# Redesigning a minibinder for a DUF4488 protein

The starting design is a 94-residue helical minibinder set against a DUF4488 domain-containing protein from Chitinophagaceae.

Target: MKRLVIHGFLLLASVTYGYNAGAQKIKISAKNFEGMWQVSMQKNMLKGINGTNDKFTPPRNRDFKVFDANGNFMHFFYMNDRYVQLSRGKIKITSDSTYTEELDKHIGVPPSVKEGHVVFKFLDDDTFLMNWTLNGANGEEIYERVK

Starting binder: MKSMEERLDDMEKKFSGKDKFTDEELKEIFELLYEAVKYIDDNKDIENYSPPVLLAYNSIKKWAKEFKEEKKEFEDEFDKEYIQLKFDFLRSLL

Co-folded model of the target and the binder:
Amino acid sequence: MKRLVIHGFLLLASVTYGYNAGAQKIKISAKNFEGMWQVSMQKNMLKGINGTNDKFTPPRNRDFKVFDANGNFMHFFYMNDRYVQLSRGKIKITSDSTYTEELDKHIGVPPSVKEGHVVFKFLDDDTFLMNWTLNGANGEEIYERVK
Amino acid sequence: MKSMEERLDDMEKKFSGKDKFTDEELKEIFELLYEAVKYIDDNKDIENYSPPVLLAYNSIKKWAKEFKEEKKEFEDEFDKEYIQLKFDFLRSLL
């Protein structure tokens, strides 16, 4: 009886150790994004999708991104007394500075476009810079956590 | 004379309860979307909206133009929810 308990403990420890030994070296996870964020600064896209403006300015619209702890997200904006969903999906962290957006819906691309790419930099726990590319378009925003 | 917002509301009501659309229904929908885009281009200043908003607007504008010019084929991706999101988006710019 006691030997069976010891074998059970060692098997559990082996499984746990083996799993953790294969753990990723990426320090950023979806948890770092969890919560509600709003755009505080953006580059002006005066000439369409691939704007050339190098200056950050405050956005005219309120633009929000919400993440859960598993990286599910919704992106929406508020203007003219309306909330409008732009997109939703799930992020996959690919490095300490990159993630992909696996799109469920995005009104700015055909449904056949299934993913976008983000380069990010946290300036602190409550502020990050985003550079995104999607279907040949790009943009650059600073997000601040809504507290 | 109906406003653009009232015309969008009427179209939504007309297709209420439908999950799929025929090609003729889609043509009617995209013709209205094209007219809404022209109204916004002529009457609204959108240049300082965020890049994702401008992406969405320019994409809808391109699609409505391509469909009106018969350069675009119907695909299953034009479901009710996708069309509803486009209506909600354009209404927010009015």

The binder's loop before helix 3 hydrogen-bonds to target Arg60, Asn61 and Asp63. Helices 3 and 4 cover a hydrophobic surface that includes target Phe77, Met79, Ile107 and Trp132, while acidic side chains pair with target Arg82, Arg88 and Lys105.

All structures and binding effects here are computed predictions, not experimental results. Each trial is compared with the parent, the best design so far. Residues belong to the binder unless marked as the target's.

## Trial 1: Asp45→Asn

Q: What does removing a loop charge with Asp45→Asn do?

A: The replacement is predicted to be helpful and is kept. Either residue hydrogen-bonds through its backbone to target Arg60, but Glu47 now does so too. The neutral amide may let the loop settle more favorably.

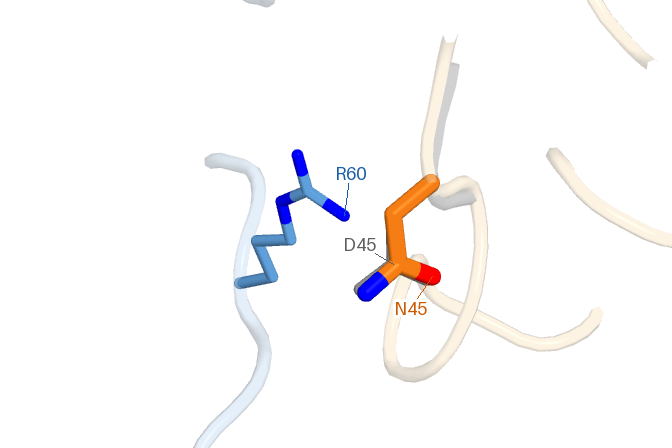
Asp45→Asn beside target Arg60, with the old side chain gray, the new one orange and the target blue. Here and below, any dashes link polar atoms that lie close in one sampled model; a bond that most other predictions lack is treated as absent in the text.

## Trial 2: Glu75→Ala

Q: Does trimming a loop side chain with Glu75→Ala matter?

A: It is predicted to be harmless, and the parent stays. Glutamate only grazes target Pro110 and Pro111, so little seems lost when alanine makes no lasting contact.

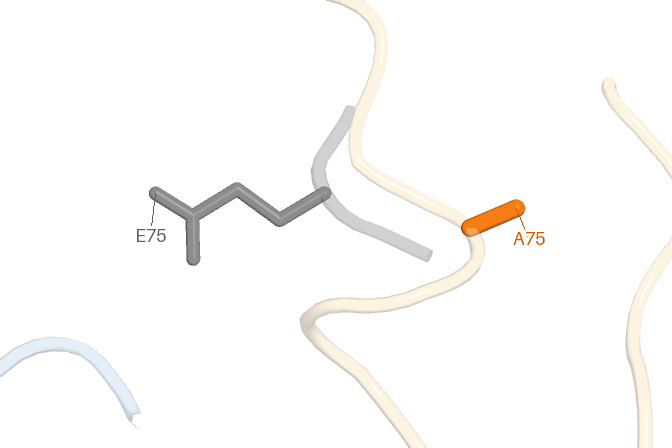
Glu75→Ala, with the old binder overlaid on the new pose and no target residue near enough to draw.

## Trial 3: Ser50→Lys, Leu54→Tyr, Trp63→Asn, Phe89→Met

Q: How do Ser50→Lys, Leu54→Tyr, Trp63→Asn and Phe89→Met fare together?

A: Predicted to be severely harmful, they are dropped. In the parent, loop residue Ser50 hydrogen-bonds to target Asn61 and Asp63. On the helices, Leu54 brushes target Leu46, Trp63 meets target Val109, and Phe89 rests against target Phe77 and Ile107. The variant cannot be placed reliably, so its contacts and the culprit are unknown.

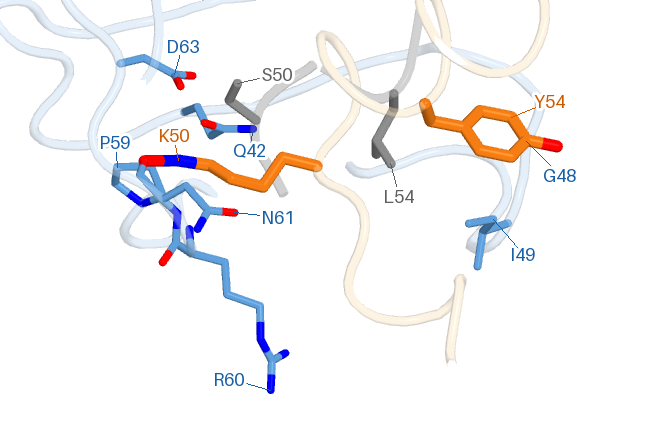
Ser50→Lys and Leu54→Tyr, with target Ile49, Arg60, Asn61 and Asp63.

## Trial 4: Asn48→Gly, Pro51→Asp, Leu85→Met

Q: What follows from Asn48→Gly in the loop, Pro51→Asp in helix 3 and Leu85→Met in helix 4?

A: The set is predicted to be helpful and is carried forward. Gly48 keeps the backbone bond to target Arg60. Asp51 gives up proline's contact with target Trp132 but hydrogen-bonds to target Asn44 and the backbone of target Met45, despite the like charge of target Glu141 nearby. Met85 retains target Gln85 and Ile107 and also reaches target Lys105. The added bonds may contribute, though no replacement is isolated.

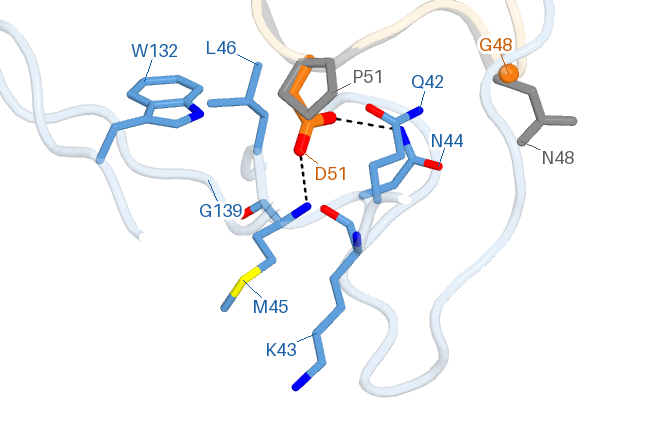
Pro51→Asp and Asn48→Gly, with target Gln42, Asn44, Met45 and Trp132.

## Trial 5: Pro52→Ile, Leu55→Lys, Tyr82→Leu, Ser92→Asn

Q: How do helices 3 and 4 take Pro52→Ile, Leu55→Lys, Tyr82→Leu and Ser92→Asn?

A: The predicted effect is harmful, so the parent stands. Ile52 trades target Trp132 for target Leu86, Leu82 loses tyrosine's hydrogen bonds, and Asn92 shifts from target Arg82 to target Phe77. Lys55 brings a charge against target Leu46 and Trp132, which may suit that nonpolar spot less well than leucine, although the blame cannot be separated.

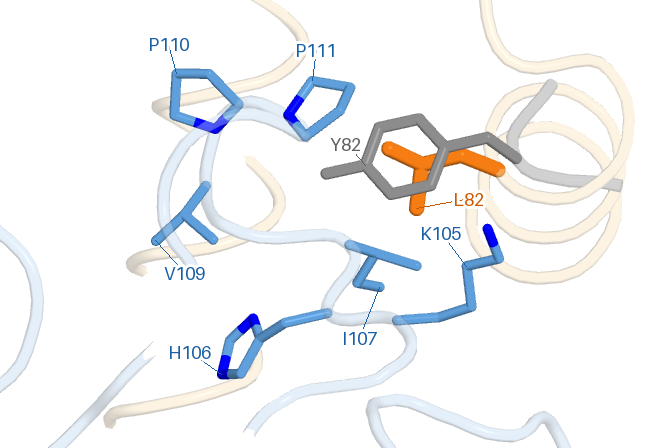
Tyr82→Leu, with target Lys105, Ile107 and Pro111.

## Trial 6: Ser59→Asn

Q: What does the longer polar side chain of Ser59→Asn do on helix 3?

A: This replacement is predicted to be harmless and is not adopted. Both residues lie against target Gly108 and hydrogen-bond to its backbone, apparently doing the same job.

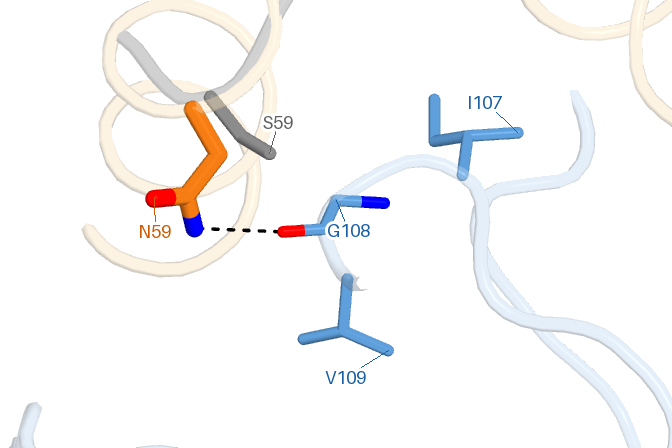
Ser59→Asn, with target Ile107, Gly108 and Val109.

## Trial 7: Glu81→Met, Lys86→Ala, Phe89→Leu

Q: What if helix 4 receives Glu81→Met, Lys86→Ala and Phe89→Leu?

A: Together they are predicted to be harmful and are discarded. Met81 cannot form glutamate's salt bridge with target Arg88. Ala86 loses lysine's bond to the backbone of target Ile107 and hardly reaches that residue. Leu89 keeps target Phe77 and Ile107 but loses target Val84. Which loss matters is unresolved.

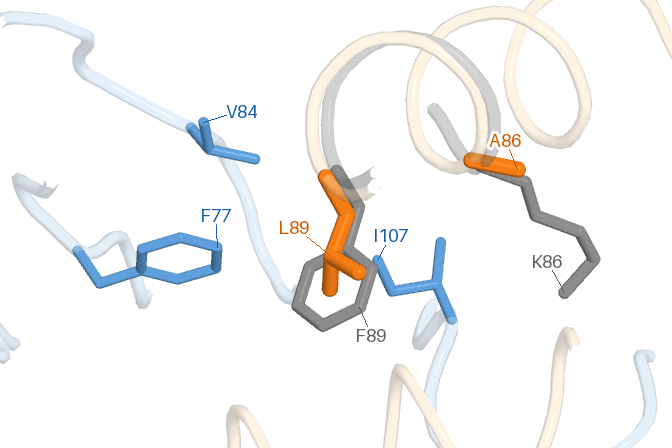
Phe89→Leu and Lys86→Ala, with target Phe77, Val84 and Ile107.

## Trial 8: Glu47→Gln, Leu54→Tyr, Glu77→Ile, Phe89→Ser

Q: Where do Glu47→Gln, Leu54→Tyr, Glu77→Ile and Phe89→Ser lead?

A: The combination is predicted to be very harmful and is rejected. The parent's Glu47 bonds to target Arg60, Leu54 touches target Ile49, and Glu77 meets target Pro111, but the variant has no dependable placement. As in trial 3, position 54 gains a bulky ring while position 89 loses its ring against target Phe77. Either or both could be responsible.

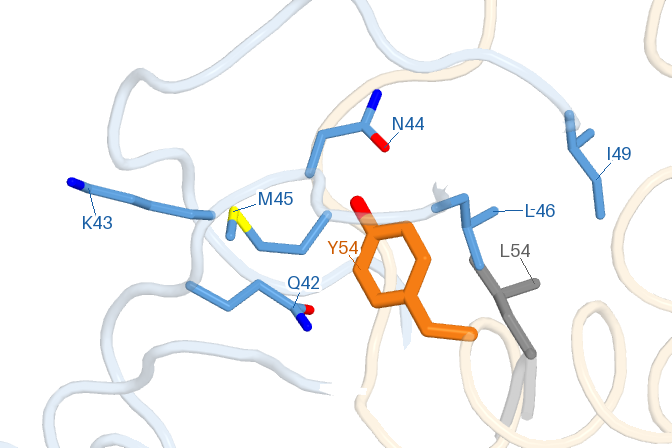
Leu54→Tyr, with target Asn44, Leu46 and Ile49.

## Trial 9: Pro52→Ala, Ile60→Leu, Glu77→Gln, Tyr82→Phe

Q: What comes of Pro52→Ala, Ile60→Leu, Glu77→Gln and Tyr82→Phe?

A: They are predicted to be harmless, leaving the parent in place. On helix 3, Ala52 only skims target His75 and Leu60 loses a faint contact. Gln77 still meets target Pro111. Phe82 keeps the ring's contacts but lacks the hydroxyl to bond with the backbone of target His106 and Val109, suggesting those bonds are dispensable.

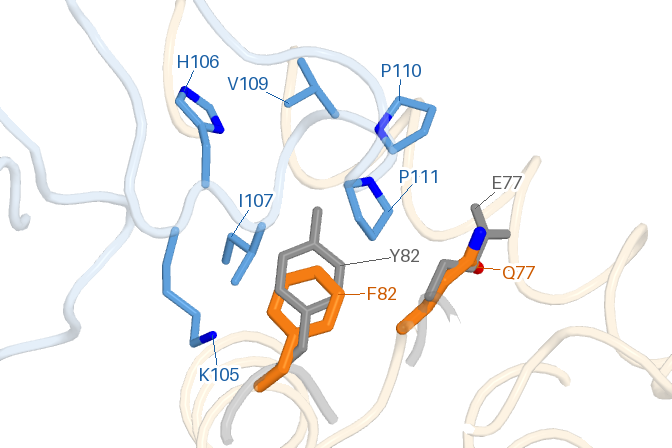
Tyr82→Phe and Glu77→Gln, with target His106, Val109 and Pro111.

## Trial 10: Ser50→Gly, Asp51→Glu, Tyr82→Arg

Q: Do Ser50→Gly, Asp51→Glu and Tyr82→Arg shift the balance?

A: The set is predicted to be harmless, and the parent remains. Gly50 loses serine's side-chain bonds but keeps the backbone bond to target Asn61. The longer Glu51 reaches target Asn50 and Trp132, while Arg82 preserves contact with target Val109 and Pro111. Gains may offset losses.

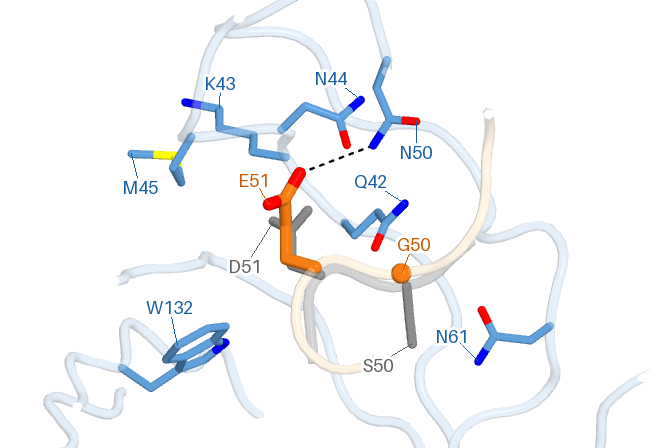
Asp51→Glu and Ser50→Gly, with target Asn44, Asn50, Asn61 and Trp132.

## Trial 11: Leu93→Val

Q: What does Leu93→Val do at the end of helix 4?

A: Predicted to be harmless, it is not carried forward. Valine touches target Met79 as leucine does, so a smaller hydrophobic group seems sufficient.

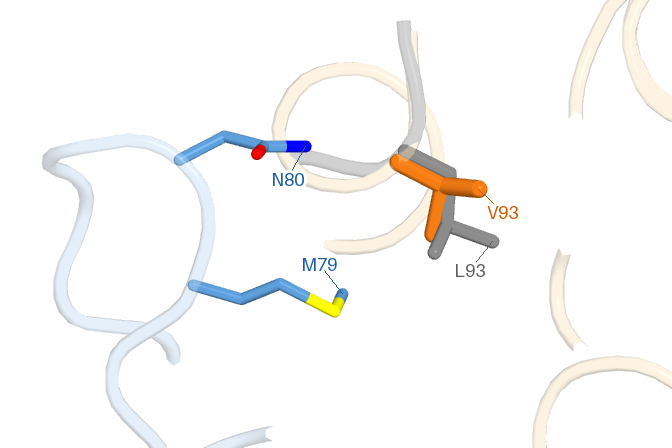
Leu93→Val, with target Met79 and Asn80.

## Trial 12: Ser59→Asn, Glu77→Asp, Phe78→Tyr, Tyr82→Ile

Q: How does Ser59→Asn fare alongside Glu77→Asp, Phe78→Tyr and Tyr82→Ile?

A: This combination is predicted to be helpful and gives a new parent. Where serine bonds to the backbone of target Gly108, Asn59 bonds to that of target Ile107 and Val109. Loop residues Asp77 and Tyr78 leave target Pro111, which Asp76 takes up, and Ile82 retains only target Lys105. Since Asn59 alone makes no clear difference, the other replacements may help this target loop settle against it.

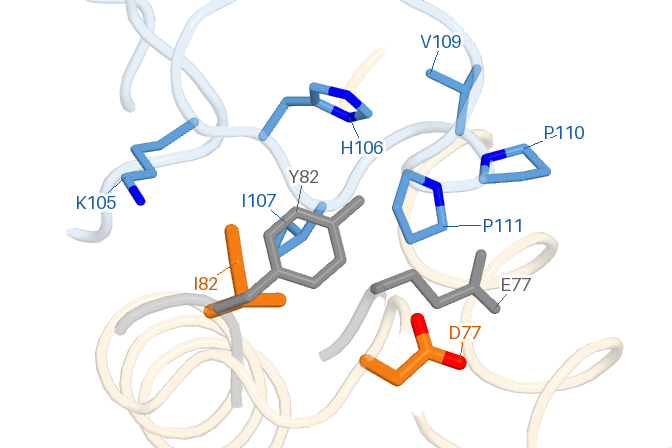
Tyr82→Ile and Glu77→Asp, with target Lys105, Ile107, Val109 and Pro111.

## Trial 13: Arg7→Lys, Lys13→Glu, Trp63→Thr, Lys86→Met

Q: What about Arg7→Lys and Lys13→Glu in helix 1, with Trp63→Thr and Lys86→Met in helices 3 and 4?

A: These are predicted to be helpful, and all are kept. Positions 7, 13 and 63 have no lasting target contact before or after. Met86 lies against target Ile107 as lysine does, but without a charge, which may suit that hydrophobic neighbor. Tyr78 and Ile82 also gain contact with target Pro111. No single replacement can be credited.

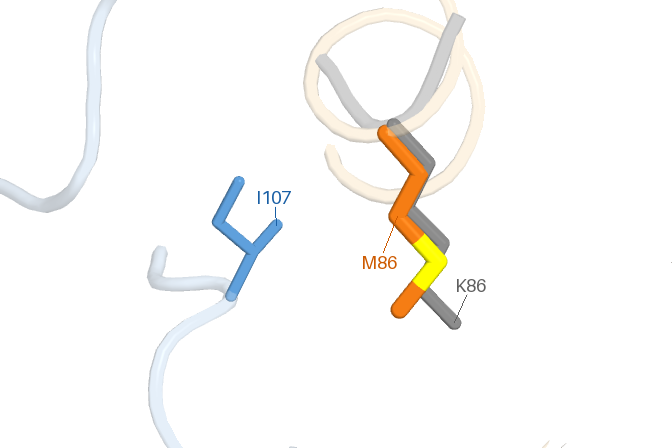
Lys86→Met, with target Ile107.

## Trial 14: Ser92→Ala

Q: Does removing a helix 4 hydroxyl with Ser92→Ala matter?

A: The predicted effect is harmless, and serine stays. Alanine still touches target Phe77 and adds target Arg82. The bond to target Asn80 uses the binder's backbone, probably making the hydroxyl unnecessary.

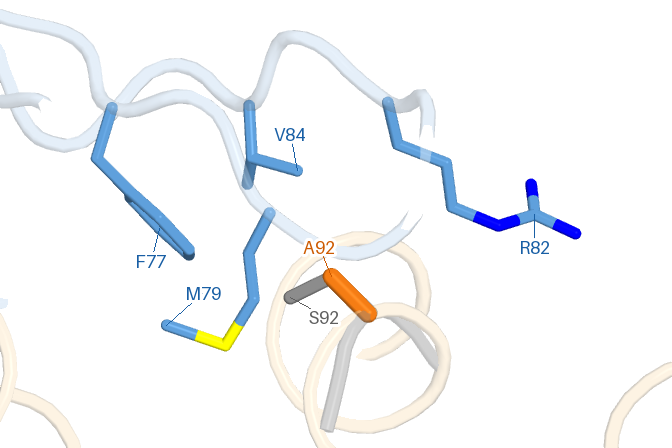
Ser92→Ala, with target Phe77, Met79 and Arg82.

## Trial 15: Glu47→Leu, Glu81→Asp, Phe89→Leu

Q: What results from Glu47→Leu, Glu81→Asp and Phe89→Leu?

A: The trio is predicted to be harmless and is set aside. Leu47 keeps the backbone bond to target Arg60, Asp81 keeps the salt bridge to target Arg88, and Leu89 still covers target Phe77 and Ile107. An aromatic ring at 89 therefore seems optional here.

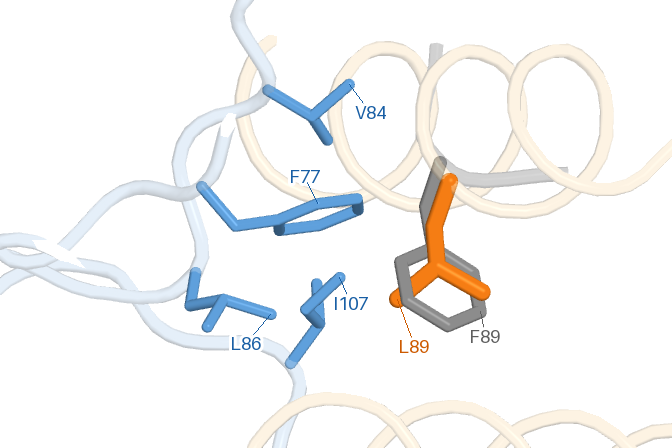
Phe89→Leu, with target Phe77, Leu86 and Ile107.

## Trial 16: Glu81→Leu

Q: What happens when Glu81→Leu removes a charge from helix 4?

A: It is predicted to be harmless, and the parent is retained. The salt bridge to target Arg88 disappears while contact with target Lys105 persists. The bridge may be dispensable, or offset by new hydrogen bonds from Tyr49 and Asp51.

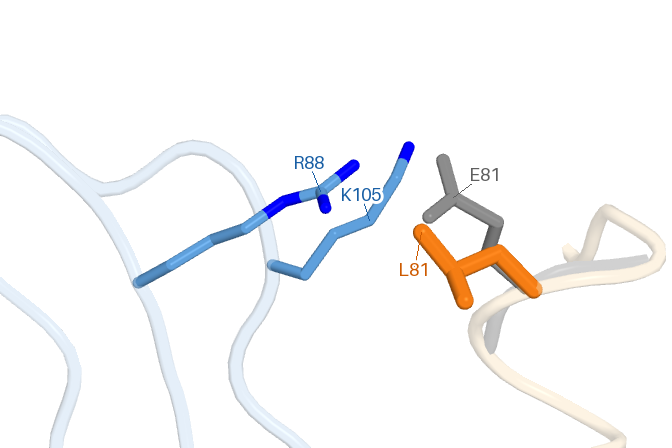
Glu81→Leu, with target Arg88 and Lys105.

## Trial 17: Pro52→Ser, Met85→Leu, Arg91→Lys, Ser92→Ala

Q: How does the design respond to Pro52→Ser, Met85→Leu, Arg91→Lys and Ser92→Ala?

A: Predicted to be harmless, they leave the parent unchanged. Ser52 replaces proline's nonpolar contact with target His75 by a hydrogen bond, Leu85 loses target Leu86 and His106, and Ala92 gains target Arg82. Lys91, like arginine, puts a positive charge near that same target residue. These shifts may cancel.

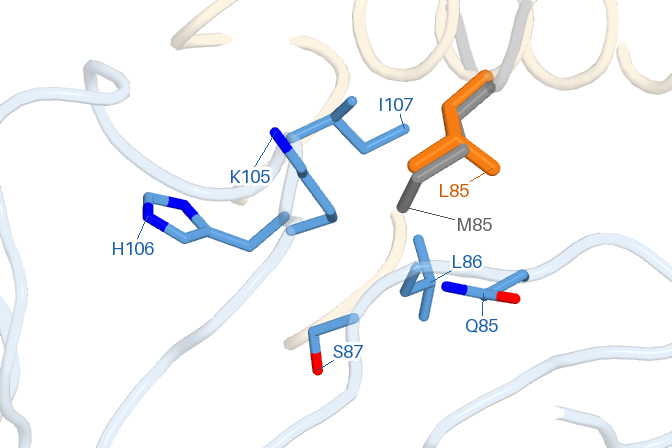
Met85→Leu, with target Gln85, Leu86, His106 and Ile107.

## Trial 18: Ile46→Lys, Glu81→Asp, Ile82→Leu

Q: What is the effect of Ile46→Lys, Glu81→Asp and Ile82→Leu?

A: They are predicted to be harmless and are not adopted. Loop position 46 only brushes target Arg60 either way, and Asp81 preserves the pairing with target Arg88. Leu82 adds target Ile107, perhaps balancing contacts that Met85 loses.

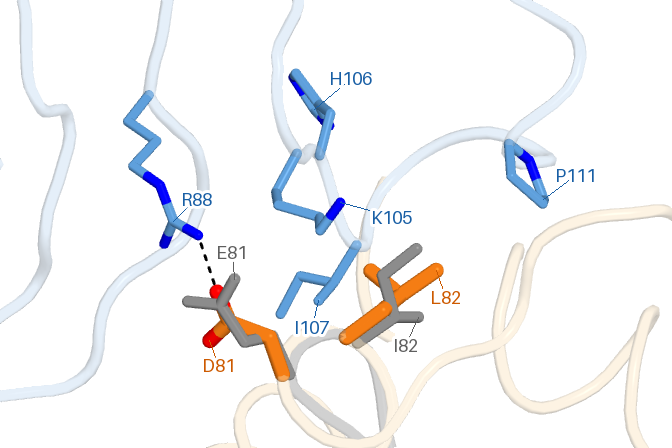
Ile82→Leu and Glu81→Asp, with target Arg88, Lys105 and Ile107.

## The final design and what this target wants

The best design carries the replacements from trials 1, 4, 12 and 13. It is predicted to be far better than the start, with a confidently modelled interface.

Final binder: MKSMEEKLDDMEEKFSGKDKFTDEELKEIFELLYEAVKYIDDNKNIEGYSDPVLLAYNNIKKTAKEFKEEKKEFEDDYDKEIIQMMFDFLRSLL

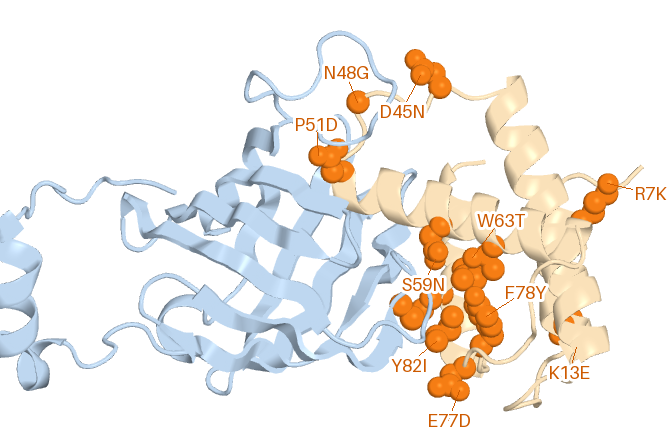
The final complex, with the target pale blue, the binder pale orange and side chains that differ from the start as orange spheres.

The predictions favor a loop at positions 45–50 whose backbone bonds to target Arg60 and Asn61, leaving some freedom in its side chains. Hydrogen-bonding groups suit 51, beside target Asn44 and Met45, and 59, along the target backbone at Ile107 and Val109.

They also favor hydrophobic side chains at 53, 56, 85, 86, 89 and 93, covering target Phe77, Met79 and Ile107. Acids at 5, 79 and 81 meet the target's positive charges, although the one at 81 appears optional, and position 82 accepts varied chemistry.

The predictions disfavor combining tyrosine at 54 with methionine or serine at 89. Lysine at 55 and alanine at 86 also deserve caution, though each is seen only alongside other replacements.